# Designing a nanobody against a bacterial glucosyltransferase

How can one small protein complement a surface that is partly oily and partly polar? This site on the processive diacylglycerol beta-glucosyltransferase of Micropruina sp. posed that problem, mixing nonpolar and charged side chains across helices, a strand and loops. Nonpolar groups generally gain from burial, whereas polar groups need new partners when they lose their water.

Target sequence: MPELMAAADVLITKAGPGTISEGFISGLPIILYSRLPGQEEGNVLYVIGEGAGTWAPEPAMVVSVIQNWLKHPDRLSETTAASRSVARPLAARQIAQHLMKVVRGE

Starting nanobody (VHH): QVQLVESGGGLVQPGRSLRLSCAASGYDVSKSTSAWYRQAPGKQRELVASIYKDGSTDYADSVKGRFTISRDNGKNTVYLQMNSLKPEDTAVYYCNVRNGFYWGQGTQVTVSS

All structures and binding effects described here were computed, and none was measured. The starting design had no reliably predicted pose. At each step, a script made one or more substitutions in the running best. Residues are numbered sequentially along each chain, not by an antibody scheme, and CDR1 to CDR3 are the binder's variable loops.

## 1. Position 98

Tyrosine in place of Arg98, in CDR3, left predicted affinity about the same. The tyrosine hydrogen-bonded to the backbone of target Leu45 and lay against Leu45 and Ile48. These plausible contacts brought no clear advantage, so the starting design remained the running best.

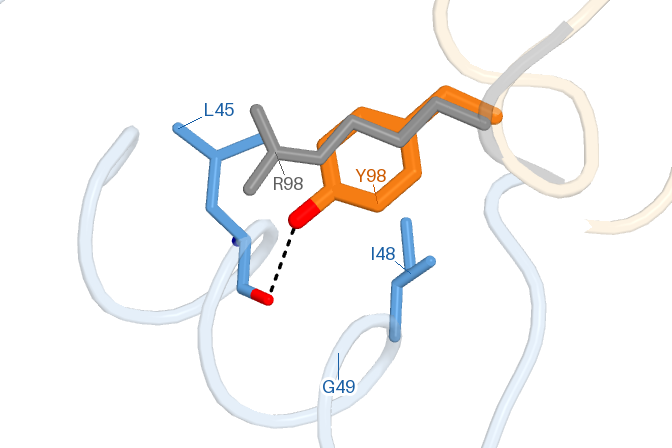
Tyrosine (orange) in place of binder Arg98 (gray), with target Leu45, Ile48 and Gly49 in blue. Dashes in these pictures mark polar contacts in a single prediction; the text follows the consensus of the predictions, so the two can differ.

## 2. Positions 32 and 58

With asparagine in place of Ser32 in CDR1 and threonine in place of Asp58 in CDR2, predicted affinity increased. A definite pose emerged, in which Asn32 hydrogen-bonded to the backbone of target Ile48, while Thr58 hydrogen-bonded to target Asn68 and rested on His72. These neutral polar groups may have anchored separate parts of the site, although this step could not divide the credit. Both were carried forward.

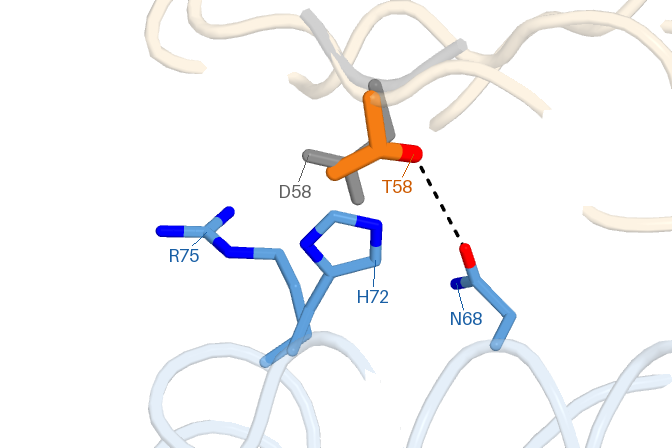
Threonine in place of binder Asp58, with target Asn68, His72 and Arg75.

## 3. Position 99

Valine in place of Asn99, in CDR3, made the modelled interaction much weaker. The asparagine had lain along the target's strand, hydrogen-bonding to Thr54 and to the backbones of Gly53 and Trp55. Valine's side chain cannot form hydrogen bonds, which may explain why no dependable pose remained.

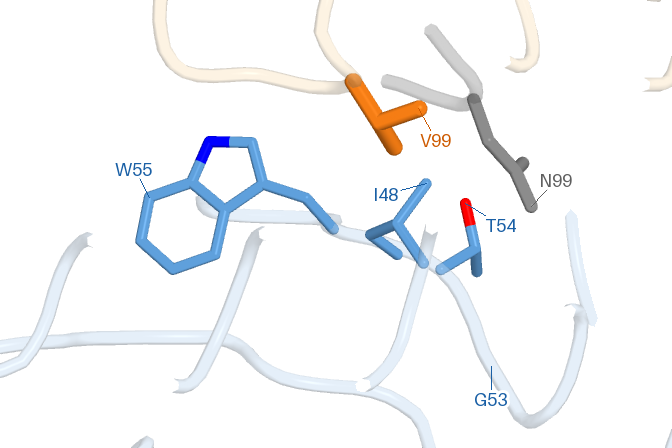
Valine in place of binder Asn99, with target Ile48, Gly53, Thr54 and Trp55.

## 4. Positions 52, 58 and 101

This step combined tryptophan in place of Tyr52 and alanine in place of Thr58, both in CDR2, with glutamate in place of Phe101 in CDR3. It came out far behind in the prediction, with no settled pose.

Tyr52 and Thr58 had both hydrogen-bonded to target Asn68. Phe101 had covered a largely nonpolar target patch formed by Glu41, Val44, Leu45, Ile48 and Trp55. Removing the hydroxyls or bringing a negative charge to that patch could each have been costly.

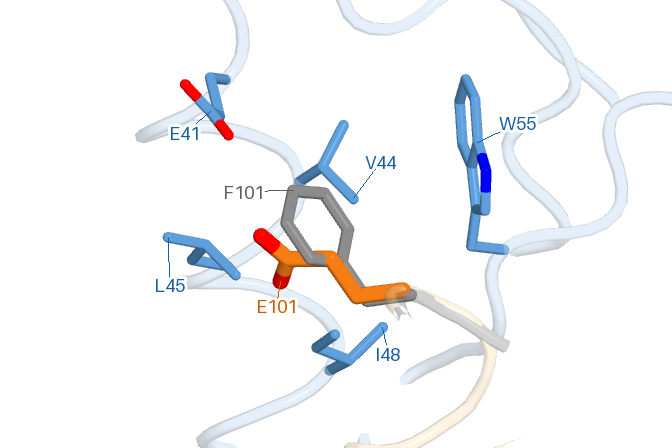
Glutamate in place of binder Phe101, laid onto the earlier pose, with target Glu41, Val44, Leu45, Ile48 and Trp55.

## 5. Position 99

Predicted binding was far weaker with tyrosine in place of Asn99. The binder could no longer be placed reliably against target Gly53, Thr54 and Trp55. Tyrosine can hydrogen-bond, but its hydroxyl sits beyond a long ring. Together with the valine result, this suggested a need for both compactness and polarity.

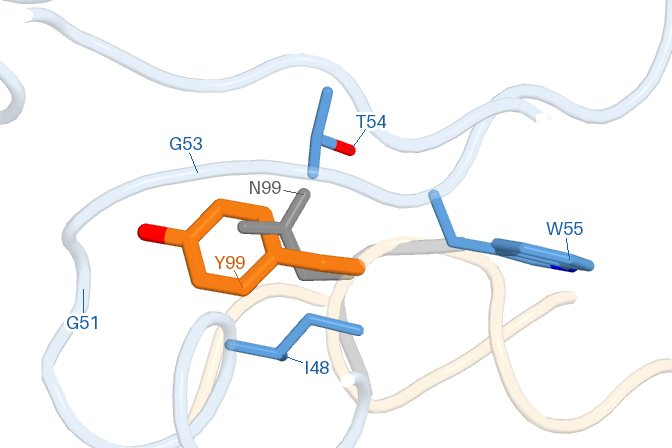
Tyrosine in place of binder Asn99, with target Ile48, Gly53, Thr54 and Trp55.

## 6. Positions 32, 58 and 100

Histidine in place of Asn32, serine in place of Thr58 and proline in place of CDR3's Gly100 together lowered predicted affinity sharply. The pose became uncertain. Asn32 and Thr58 had supplied hydrogen bonds to target Ile48 and Asn68, whereas Gly100 had only grazed target Trp55. Proline might have distorted the loop, but its effect was not isolated.

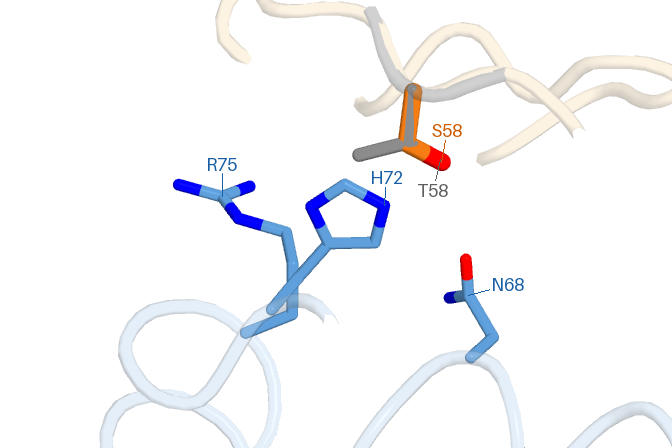
Serine in place of binder Thr58, laid onto the earlier pose, with target Asn68, His72 and Arg75.

## 7. Position 56

With threonine in place of Ser56, in CDR2, predicted binding was essentially unchanged. Both residues hydrogen-bonded to target Arg75, so the extra methyl group apparently added little. The running best kept its serine.

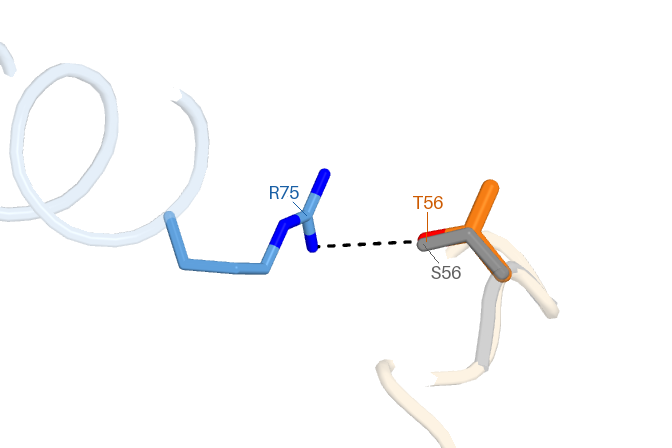
Threonine in place of binder Ser56, with target Arg75.

## 8. Position 100

Tryptophan in place of Gly100 caused a large decrease in predicted affinity. Glycine had made only glancing contact with target Trp55, yet the variant had no trustworthy pose. There may have been too little room for a large ring, or CDR3 may have needed backbone angles that glycine adopts easily.

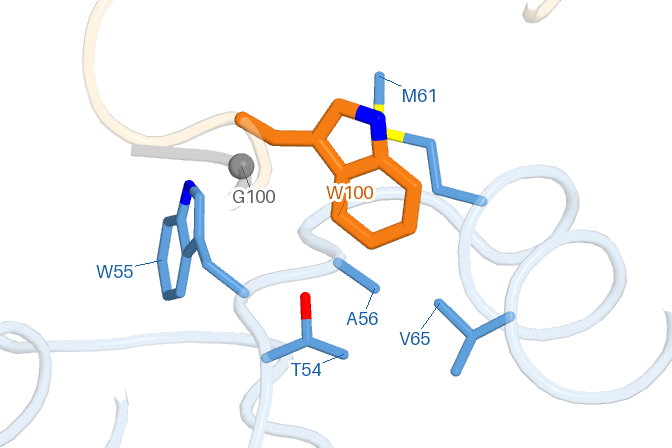
Tryptophan in place of binder Gly100, with target Thr54, Trp55, Ala56, Met61 and Val65.

## 9. Positions 54, 100 and 101

Valine in place of Asp54 in CDR2, proline in place of Gly100 and tyrosine in place of Phe101 made the modelled interaction far weaker. No clear pose survived. Valine removed the charge behind a salt bridge to target Arg75, though also a possible repulsion from target Glu78. Proline restricted the backbone, and tyrosine added a hydroxyl to a ring that had faced mostly nonpolar residues. Any of these could have contributed.

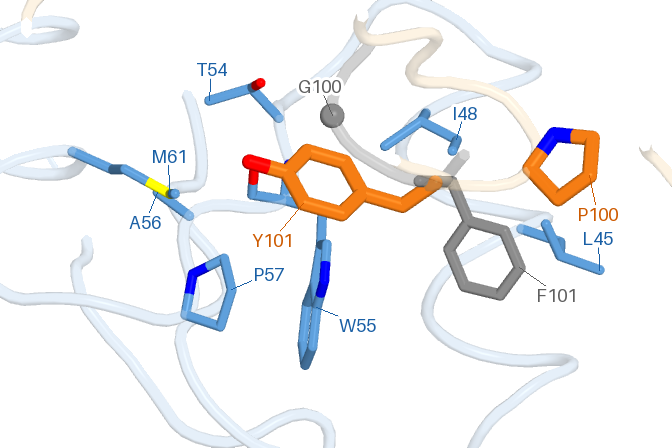
Tyrosine in place of binder Phe101 and proline in place of Gly100, laid onto the earlier pose, with target Leu45, Ile48, Thr54 and Trp55.

## 10. Position 58

Serine in place of Thr58, this time alone, came out far behind in the prediction. Serine retained a hydroxyl that could in principle reach target Asn68, but the pose became unreliable. Threonine's methyl group probably helped it fit against target His72 or oriented its hydroxyl. This substitution could have been enough to account for step 6.

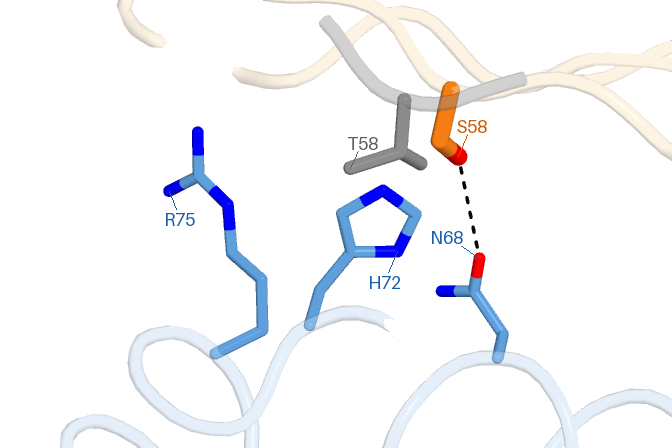
Serine in place of binder Thr58, with target Asn68, His72 and Arg75.

## 11. Position 101

With asparagine in place of Phe101, predicted affinity was much lower. The ring's contacts, including those with target Val44, Leu45, Ile48 and Trp55, gave way to an undefined pose. A small polar amide was presumably a poor cover for so much nonpolar surface.

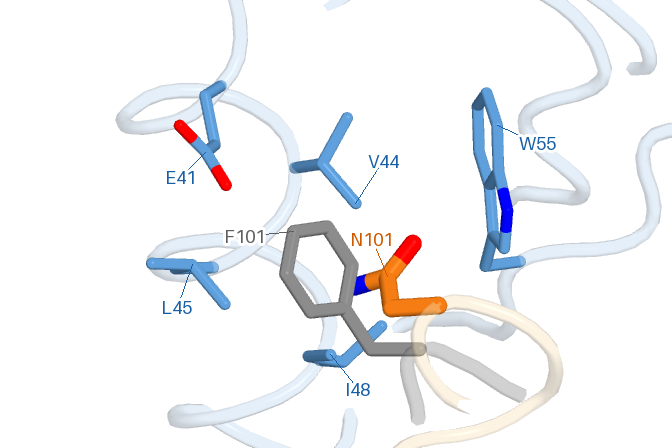
Asparagine in place of binder Phe101, laid onto the earlier pose, with target Glu41, Val44, Leu45, Ile48 and Trp55.

## 12. Position 56

Glycine in place of Ser56 made predicted binding stronger and joined the running best. Serine's hydrogen bond to target Arg75 disappeared, leaving only a faint contact, so the contacts did not explain the gain. Glycine may have let CDR2 adopt a less strained shape.

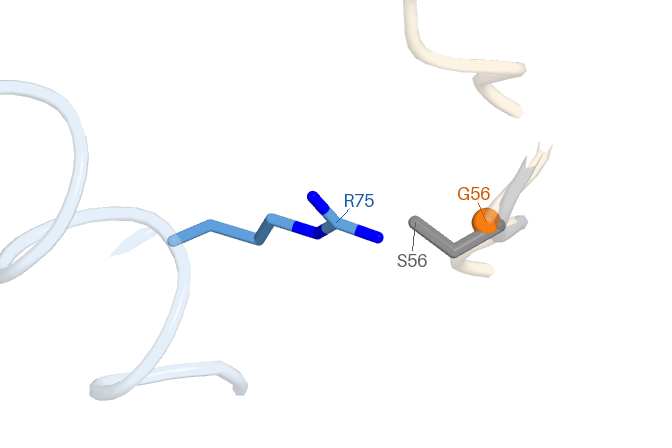
Glycine in place of binder Ser56, with target Arg75.

## 13. Positions 32, 59 and 101

Glycine in place of Asn32, arginine in place of CDR2's Tyr59 and tryptophan in place of Phe101 came out ahead in the prediction. All three were carried forward.

Trp101 covered the same target residues as phenylalanine had. Tyr59 had brushed target Lys71 and His72, and Arg59 brushed only His72. Position 32 lost its hydrogen bond to target Ile48, and binder Asn99 lost its side-chain hydrogen bonds to target Gly53 and Thr54, along with its packing against Thr54. The larger ring may have offset these losses, but no variant tested it alone.

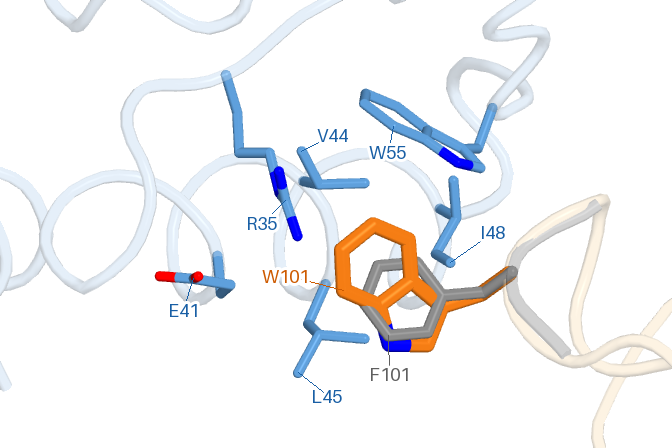
Tryptophan in place of binder Phe101, with target Glu41, Val44, Leu45, Ile48 and Trp55.

## 14. Position 101

With valine in place of Trp101, predicted affinity decreased greatly. Valine still touched target Leu45 and Ile48 but no longer reached Glu41, Val44 or Trp55, and binder Arg98 lost contact with target Ile48. Nonpolar character alone seemed insufficient without the breadth of an aromatic ring.

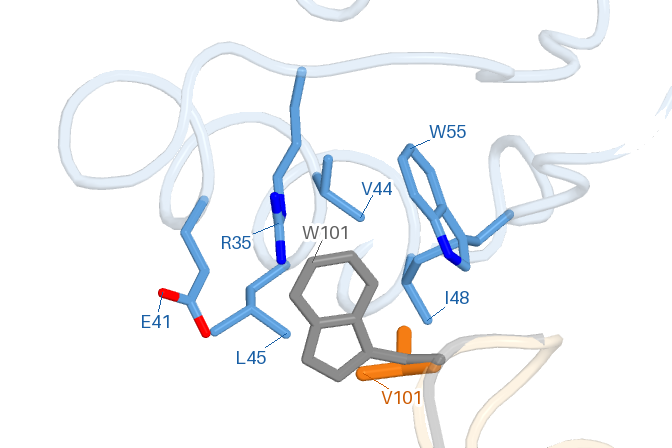
Valine in place of binder Trp101, with target Glu41, Val44, Leu45, Ile48 and Trp55.

## 15. Position 52

Glutamine in place of Tyr52 left the modelled interaction much weaker. Glutamine still lay against target Arg75 but did not reproduce the hydrogen bond to target Asn68. Binder Leu47 also lost its backbone hydrogen bond to target Ser64, although binder Thr58 gained packing against Asn68. Tyrosine's rigid ring probably positioned its polar tip in a way that flexible glutamine could not.

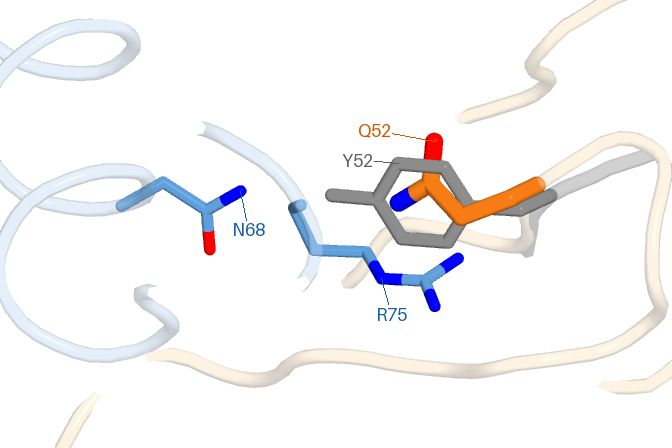
Glutamine in place of binder Tyr52, with target Asn68 and Arg75.

## 16. Position 32

Asparagine in place of Gly32 gave higher predicted affinity and was kept. The hydrogen bond to the backbone of target Ile48 returned, as did binder Asn99's lost contacts with target Gly53 and Thr54. In exchange, binder Arg98, Asn99 and Trp101 stopped packing against Ile48. The polar network apparently mattered more, suggesting that step 13 had advanced despite its glycine.

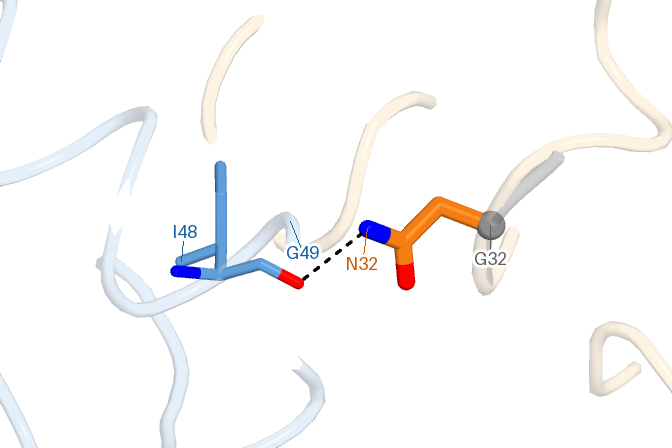
Asparagine in place of binder Gly32, with target Ile48 and Gly49.

## 17. Position 32

With tryptophan in place of Asn32, predicted binding was far weaker. The ring rested on target Ile48 and Gly49 but made no hydrogen bond to the backbone. Binder Asn99 lost its side-chain hydrogen bond and packing with target Thr54, and binder Asp61 lost its packing against target Lys71. The bulk may have shifted the binder enough to disturb distant contacts.

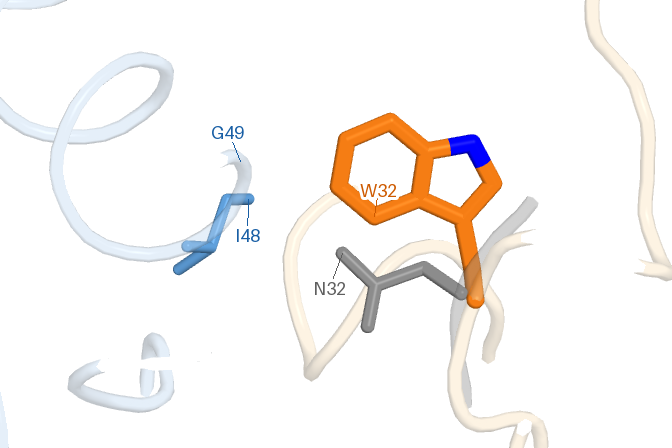
Tryptophan in place of binder Asn32, with target Ile48 and Gly49.

## What this target wants from a binder

The best design overall came from step 16: QVQLVESGGGLVQPGRSLRLSCAASGYDVSKNTSAWYRQAPGKQRELVASIYKDGGTTRADSVKGRFTISRDNGKNTVYLQMNSLKPEDTAVYYCNVRNGWYWGQGTQVTVSS

It differed from the start by carrying Asn32, Gly56, Thr58, Arg59 and Trp101. Its predicted affinity was far higher, and its interface was modelled with confidence.

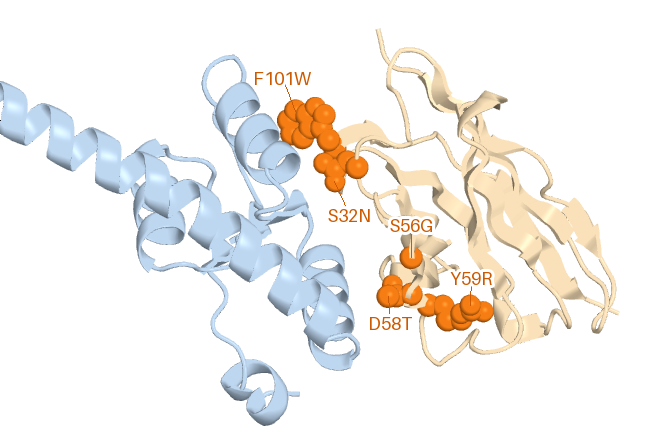
The final complex, with the target pale blue, the binder pale orange and the side chains that differ from the start as orange spheres.

The predictions favored a broad aromatic side chain at binder position 101, over target Val44, Leu45 and Trp55. They also favored compact amides at binder positions 32 and 99, hydrogen-bonding to the backbone of target Ile48 and to the strand around target Thr54. In CDR2, they preferred Tyr52 and Thr58 as partners for target Asn68, along with glycine at position 56.

Binder Asp54 and Asp61 formed modelled salt bridges to target Arg75 and Lys71. Framework residues Gln44, Leu47 and Trp103 met target Ala60, Ser64 and Met61, respectively. None of these binder positions was tested alone.

The predictions argued against small side chains at 101, valine or tyrosine at 99, tryptophan at 32 or 100, and glutamine at 52. Even the loss of a single methyl group from Thr58 was strongly disfavored.